# A two-helix minibinder against a Flavicella DUF3575 protein

A phenylalanine projects from a short helix of the target, a DUF3575 domain-containing protein from Flavicella, beside a largely hydrophobic face of beta strands. A 73-residue minibinder lays two helices across this site. All structures and binding effects here are model predictions, not experimental findings.

Target: MKKTIALVLFALVFKMSSAQTNEIKVDVFDILALLALDVTFEHNLNTESSIGIAAMFNFASESSSFRYEQEFALTPYYRQTFFSKGNFDYFGEFFGCLNRGDIDPAKLEIGDSPTYTDFALGLSFGGKYVTANGFVADIHAGIGRNLFNTDYSASIVPRVGISVGKQF

Starting binder: SKQARQEKDYLKAKKKALKRLAKILKKLLEEDDGDGDGDDPDAEDIEPFLSIVEAQIKAAEEALEILEEEENG

Predicted starting complex, target first:
Amino acid sequence: MKKTIALVLFALVFKMSSAQTNEIKVDVFDILALLALDVTFEHNLNTESSIGIAAMFNFASESSSFRYEQEFALTPYYRQTFFSKGNFDYFGEFFGCLNRGDIDPAKLEIGDSPTYTDFALGLSFGGKYVTANGFVADIHAGIGRNLFNTDYSASIVPRVGISVGKQF
Amino acid sequence: SKQARQEKDYLKAKKKALKRLAKILKKLLEEDDGDGDGDDPDAEDIEPFLSIVEAQIKAAEEALEILEEEENG
């Protein structure tokens, strides 16, 4: 009984993955090079447009030889596919990026928070390759501009990613 | 600023990864074009991917110029 129920649940999960209306992706560079978890969930609105949100969590220690200043970033986006060739879709993307990072200690005054929060708006472009069984390779590059706290943040935030994932 | 320099260094590392990927894709296209062997991914799948990788390398270079100006100014 329990094994039969588990097999049925497992099969339903695979069937849902074959629907290919949603996807989850992980940025391979950010994990390997920065010790940052950067995970994206994307929902297809139709065959040519989607919305998604990426969350980046920086786990690099303060003693690392390189620690990226952003501790956390949350990136909602909208994508529009404008051309397809074979299994490869070309897209444009409009994104926001809520980002939090460390303030340069030299700029802190008594009573100041040690971190900044800023919000960027930007554009990116990229490509997505999707296999028949729903595996995804996603590559994108773009640029955003922080709008509110650029005395403490970088005025420009690049959005460059190479991700792999699965549709379901 | 410190933040601009860190964004620049981050983007430099990503550009280097993109260049390595472009080299691999070009090699795959040369093998498909020269040998006619059908056991590798098709050129139809590789050419679009290489095209976007090359455009992204150029975009990364332009973004690096902006960050260098911010770091210095």
């Amino acid at each position: 009984m329990k094994k039969t129920i588990a097999l049925v649940l497992f099969a339903l999960v695979f069937k849902m993955s074959s629907a290919q209306t949603n996807e989850i992706k992980v940025d391979v560079f950010d994990i390997l090079a920065l010790l940052a978890l950067d995970v994206t969930f994307e929902h297809n609105l139709n065959t040519e447009s989607s919305i998604g949100i990426a969350a980046m969590f920086n786990f690099a220690s303060e003693s690392s030889s390189f620690r990226y200043e952003q501790e956390f970033a949350l990136t909602p986006y909208y994508r529009q596919t404008f051309f397809s060739k074979g299994n490869f879709d070309y897209f444009g993307e409009f994104f926001g990026c809520l980002n939090r990072g460390d303030i340069d200690p030299a700029k802190l005054e008594i009573g100041d928070s040690p971190t900044y929060t800023d919000f960027a708006l930007g554009l990116s472009f990229g490509g997505k390759y999707v296999t028949a069984n729903g595996f995804v390779a996603d590559i994108h590059a773009g640029i955003g501009r922080n709008l509110f706290n650029t005395d403490y943040s970088a005025s420009i935030v690049p959005r460059v990613g190479i991700s792999v994932g699965k549709q379901f | 600023s410190k933040q601009a320099r860190q964004e620049k260094d981050y983007l430099k590392a990503k550009k280097k990864a993109l260049k390595r990927l472009a080299k691999i894709l070009k090699k795959l296209l040369e093998e498909d074009d020269g040998d006619g062997d059908g056991d590798d991914p098709d050129a139809e799948d590789i050419e679009p991917f290489l095209s976007i990788v090359e455009a992204q390398i150029k975009a990364a270079e332009e973004a690096l110029e902006i960050l260098e100006e911010e770091e210095n100014g």

Each trial makes one or more swaps in the best binder so far, called the reference.

## Helix 2 on the strands

Binder Q56 lies against target F125, I139, H140 and A141, hydrogen-bonding to the backbone of F125 and I139. Following Q56->I, how does the binder compare with the reference? It is predicted to bind better, and the swap is kept. Isoleucine gives up the hydrogen bonds but touches the same residues, so this greasy patch probably suits a hydrocarbon better than an amide.

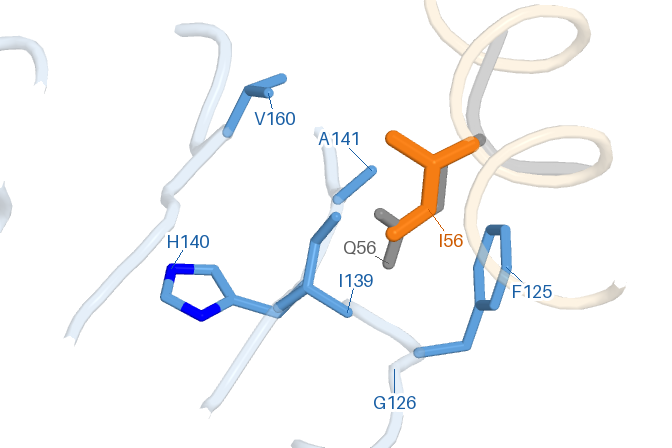
Q56->I beside target F125, I139, H140 and A141, with the old side chain gray, the new one orange and target residues blue. Dashes in these pictures mark polar contacts in a single prediction; a bond that most other predictions lack is treated as absent in the text.

## Helix 1 along the loops and short helix

Binder K14 forms salt bridges with target D27 and D30, rests on F29 and V160, and hydrogen-bonds to the V160 backbone. Would K14->R be an upgrade? No, it is a predicted downgrade. Arginine keeps both the charge and the partners, so the contacts do not explain the loss.

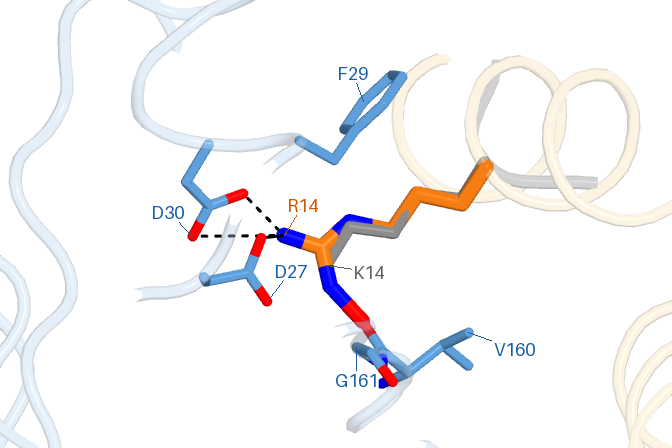
K14->R with target D27, F29, D30 and V160.

Binder Q3 touches target E69, Y152, S153 and A154 and hydrogen-bonds to the D102 backbone. Would the Q3->H variant be preferred? No, the reference is expected to bind better. The variant has no reliable modelled placement, but a rigid ring may be unable to reach between these loops as glutamine does.

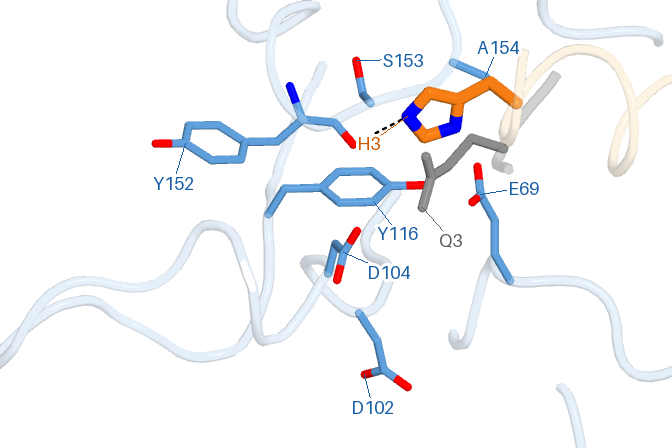
Q3->H with target E69, D102, Y152, S153 and A154.

Binder E7 hydrogen-bonds to target Y68 and Q70 and leans on Y68 and P158, close to the like charge of E69. Does E7->D hurt? Yes, predicted binding suffers greatly, and the model cannot settle on an arrangement. Aspartate has the same charge but is one carbon shorter, which suggests that reach matters.

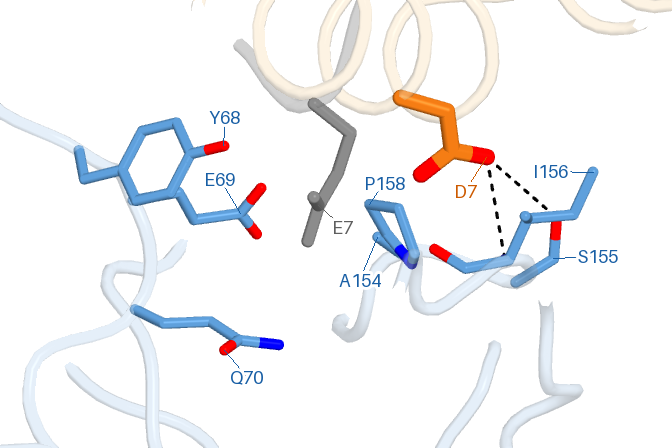
E7->D with target Y68, E69, Q70 and P158.

Binder A13 touches target F29, while neighbouring binder K14 engages target D27, F29, D30 and V160. Is A13->V with K14->N a favourable change? No, the prediction is strongly unfavourable, with no dependable structure. Asparagine loses lysine's charge and length, and valine is a poor helix former, so either swap could be responsible.

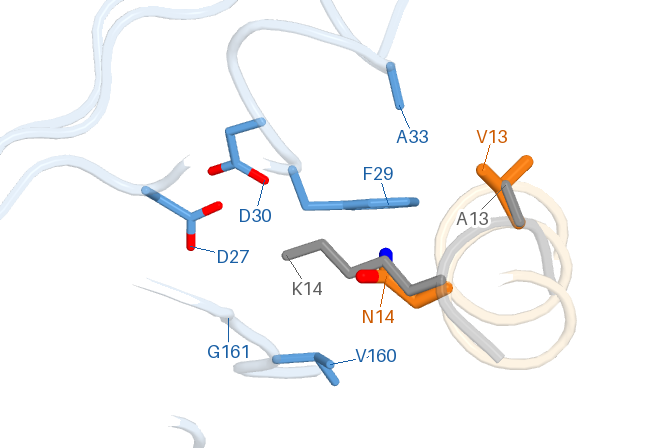
A13->V and K14->N with target D27, F29, D30, A33 and V160.

## Along helix 2

Binder F49 sits against target F88 and I139. True or false: with F49->T, the binder no longer binds as well? False; it is predicted to do about as well, and the reference stays. Threonine only grazes target F88, so the aromatic ring apparently contributes little.

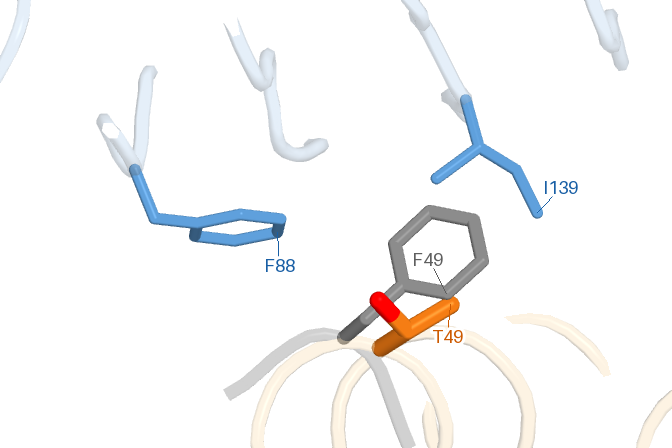
F49->T with target F88 and I139.

Near the far end of this helix, binder L67 rests on target I156. How does L67->A compare with the reference? Computed binding is far worse, and the binder's placement becomes uncertain. A lone methyl group probably cannot replace leucine's hydrophobic cover of target I156.

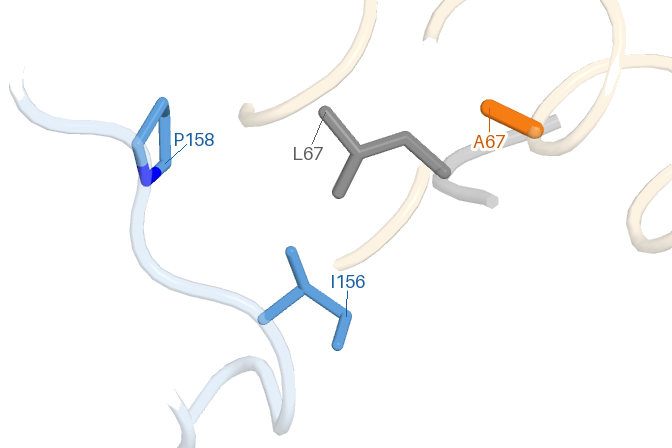
L67->A with target I156 and P158.

Suppose I46->V and L67->V go in together, the former at a binder position with no steady target contact, the latter again opposite target I156. Is that an upgrade? No, the model predicts a downgrade and offers no trustworthy structure. Valine may also be too short at position 67, although its effect is not separated from that of I46->V.

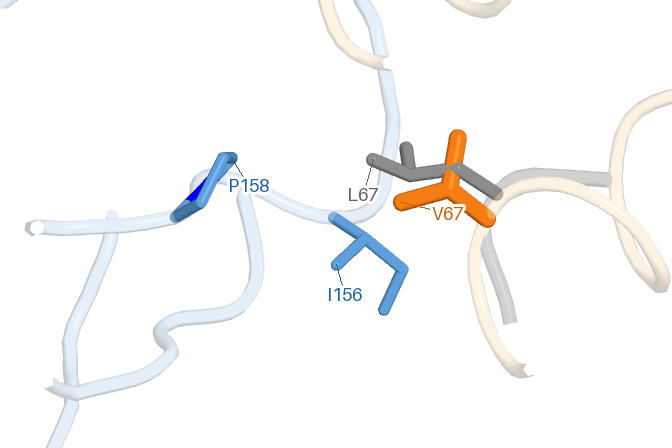
L67->V with target I156 and P158.

Binder A63 only brushes target I143 and I156. Would A63->Q be preferred? Yes, it is predicted to bind far better and becomes the reference. Glutamine lies against target I143, I156 and P158 and hydrogen-bonds to the G142 backbone, so it seems to fill a gap while satisfying a polar group. On the other helix, binder Y10 gains a hydrogen bond to the target D30 backbone.

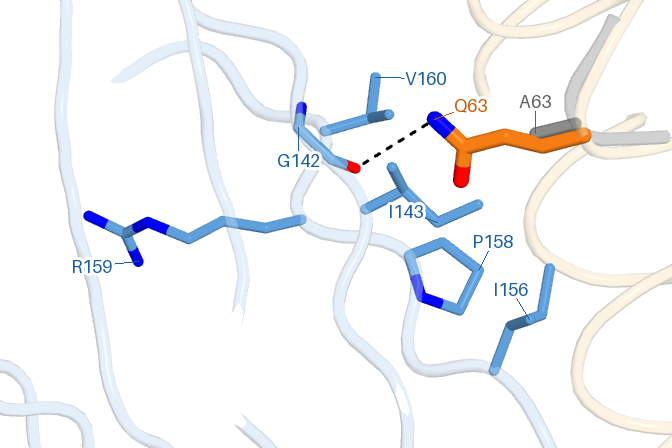
A63->Q with target G142, I143, I156 and P158.

## The flanks and tip of helix 1

Binder A4 hardly reaches target A154, and binder A13 now has no steady partner. Does A4->L with A13->M hurt? No, the pair is predicted to help, and both swaps are carried forward. Leucine settles on target A154 and methionine on target A33. The longer nonpolar side chains plausibly extend the buried surface, but neither can be credited alone.

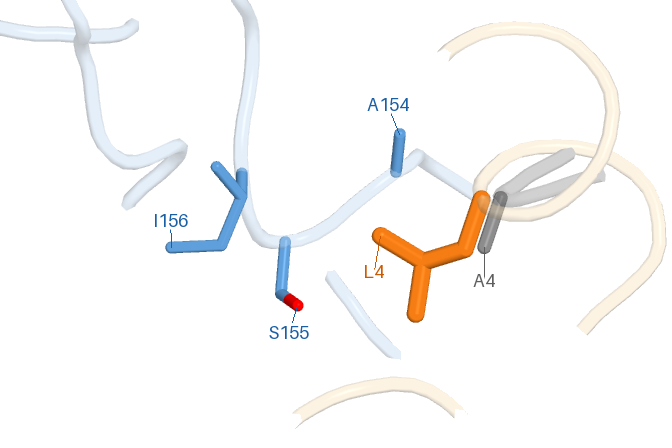
A4->L with target A154, S155 and I156.

Binder K2 touches target D104, and binder Q6 lies on target E69, hydrogen-bonding to the R67 and E69 backbone. Is K2->W with Q6->K favourable? No, it is computed to be very unfavourable. Tryptophan spreads over target D102, I103, D104 and P105, while the new lysine loses the bond to E69. Binder Y10 also loses its backbone hydrogen bonds to target F29 and D30, hinting that the helix has shifted.

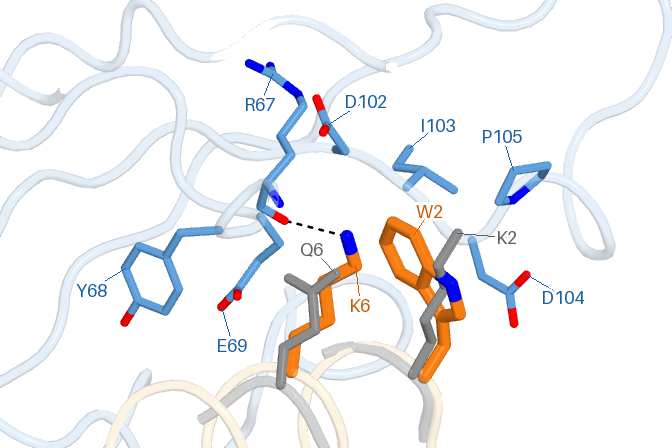
K2->W and Q6->K with target R67, E69, D102, I103, D104 and P105.

Next, Q6->K, beside target R67 and E69, is paired with P48->D, which replaces a helix 2 proline resting on target F88. True or false: this variant binds less well? True, according to the model. Aspartate gains a salt bridge with target K85, but binder K6 again lacks the bond to the E69 backbone, and binder Y10 loses the same backbone bonds. Those losses may outweigh the new charge pair.

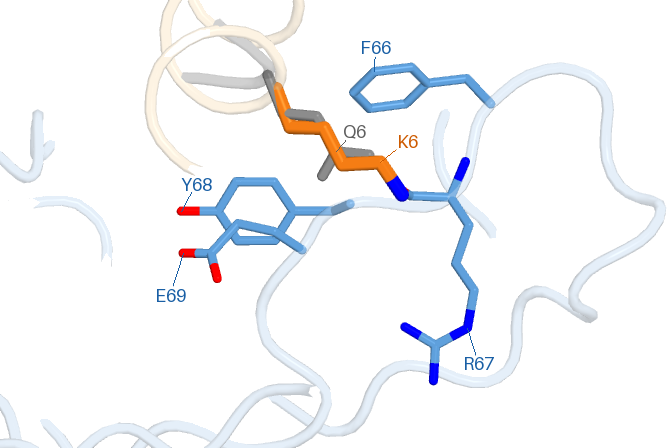
Q6->K with target F66, R67, Y68 and E69.

Binder K2 meets target D104, and binder Q3 reaches target E69, S153, A154 and the D102 backbone. How does K2->W with Q3->N compare? It is expected to bind far worse than the reference. Tryptophan touches target E69 and D102 through P105, and asparagine adds a hydrogen bond to E69. Yet binder Q6 loses its bond to target R67, and binder Y10 its backbone bonds, so gains at the tip may come at the expense of contacts further along.

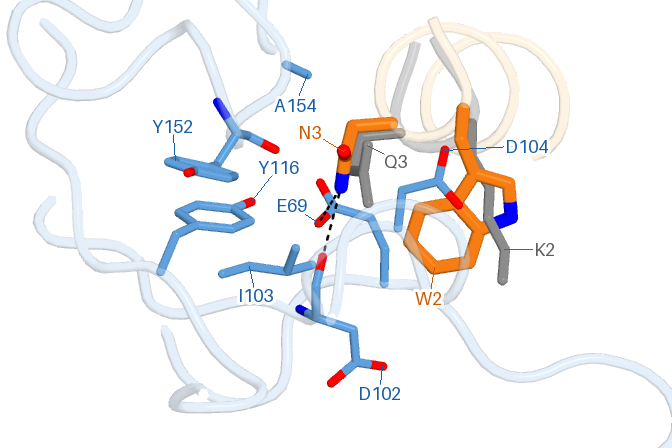
K2->W and Q3->N with target E69, D102, I103, D104 and A154.

Binder E7 still hydrogen-bonds to target Y68 and touches P158, near the acidic E69. Would E7->V be an upgrade? No, it is a large predicted downgrade. Valine removes the like charge and still touches Y68 and P158, but cannot make the hydrogen bond. Together with the aspartate result, this suggests that the position needs both length and a polar tip.

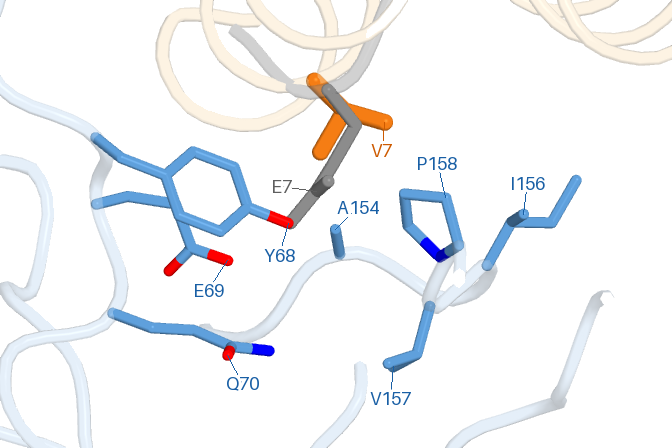
E7->V with target Y68, E69 and P158.

Would Q3->N alone be preferred, shortening the side chain that reaches the target D102 backbone? No, the reference is predicted to bind far better. Asparagine bonds to target E69 and the Y152 backbone instead, while binder Q6 and Y10 lose backbone hydrogen bonds. As with histidine, the loss of glutamine's flexible reach is a plausible cause.

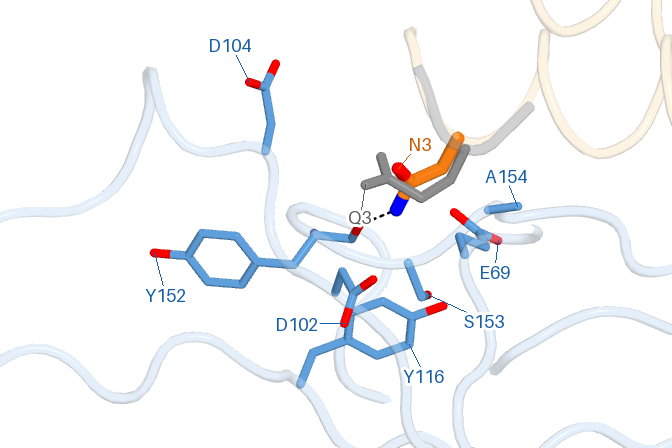
Q3->N with target E69, D102, Y152, S153 and A154.

## The middle of helix 2

Binder A59 sits against target F125. Does A59->I hurt? Yes, modelled binding suffers. Isoleucine still touches target F125, but binder A55 and I56 no longer do, and binder I66 leaves target I156. The extra bulk probably props the helix away from the strands.

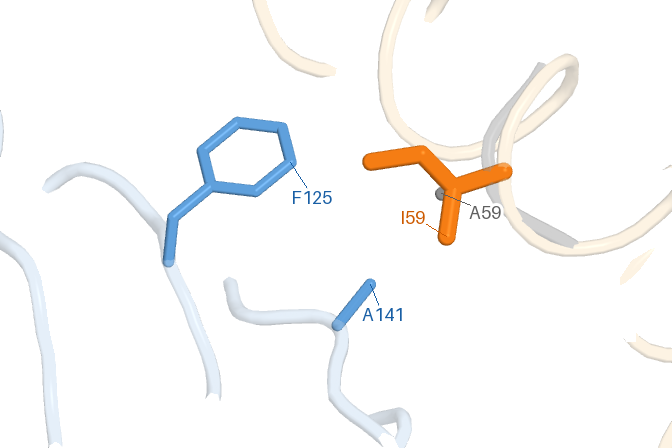
A59->I with target F125 and A141.

## The starts of the helices

Is K2->W favourable by itself, replacing the lysine beside target D104? No, it is strongly unfavourable in the prediction. Tryptophan again covers target D102 through P105, while binder Q6 and Y10 lose backbone hydrogen bonds. The bulky ring may displace helix 1, and it removes a positive charge from an acidic loop. This swap could by itself account for the poor results of both pairs containing it.

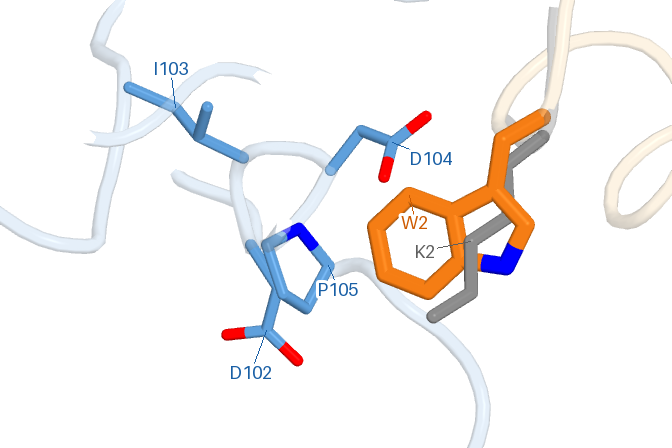
K2->W with target D102, I103, D104 and P105.

True or false: with only P48->D, replacing the proline on target F88, the binder binds less well? False; predicted binding is about the same, and the reference stays. Aspartate keeps the F88 contact and forms a salt bridge with target K85, perhaps too exposed to water to add much. This points to Q6->K as the likelier liability in their earlier pairing.

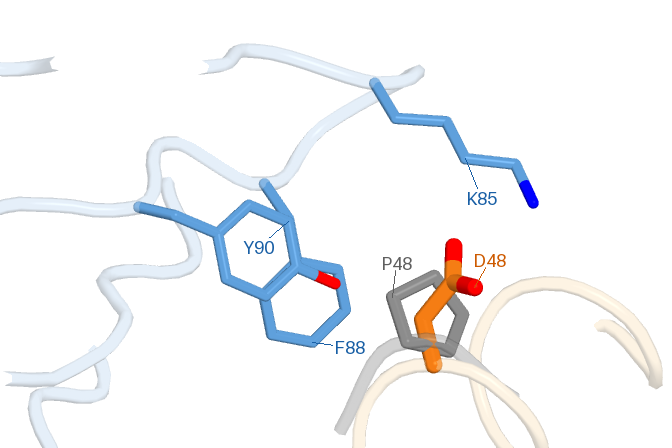
P48->D with target K85, F88 and Y90.

## The whole interface

The best design carries A4->L, A13->M, Q56->I and A63->Q. It is predicted to bind far better than the starting binder, and its modelled interface is confident.

Final binder: SKQLRQEKDYLKMKKKALKRLAKILKKLLEEDDGDGDGDDPDAEDIEPFLSIVEAIIKAAEEQLEILEEEENG

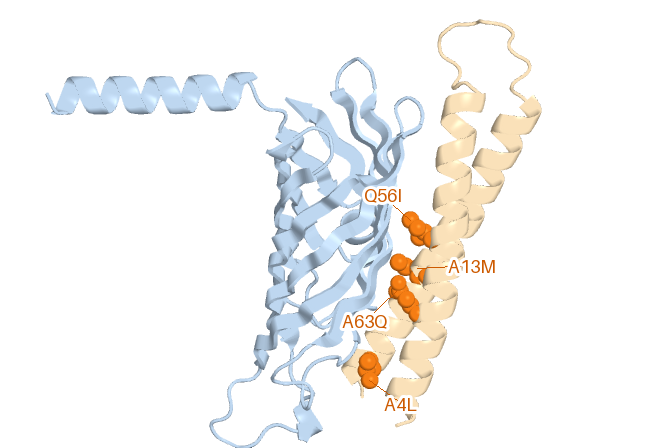
The final complex, with the target pale blue, the binder pale orange and side chains that differ from the start as orange spheres.

On helix 2, the predictions favour a hydrophobic side chain at binder position 56 against target F125 and I139, a small one at 59, glutamine at 63 to reach the target G142 backbone, and leucine at 67 over target I156. Binder positions 48 and 49 tolerate the polar replacements tried.

On helix 1, they favour lysine at 2 and 14, glutamine at 3 and probably 6, and glutamate at 7, with the larger nonpolar pair at 4 and 13. Binder Y10 is never swapped, but losing its hydrogen bonds to the backbone of the target's short helix repeatedly accompanies weaker predicted binding.

The predictions argue against shortening positions 3, 7 or 67, adding bulk at 2 or 59, and assuming that a replacement of the same charge is equivalent. New contacts appear most useful when they leave the rest of the helix seated.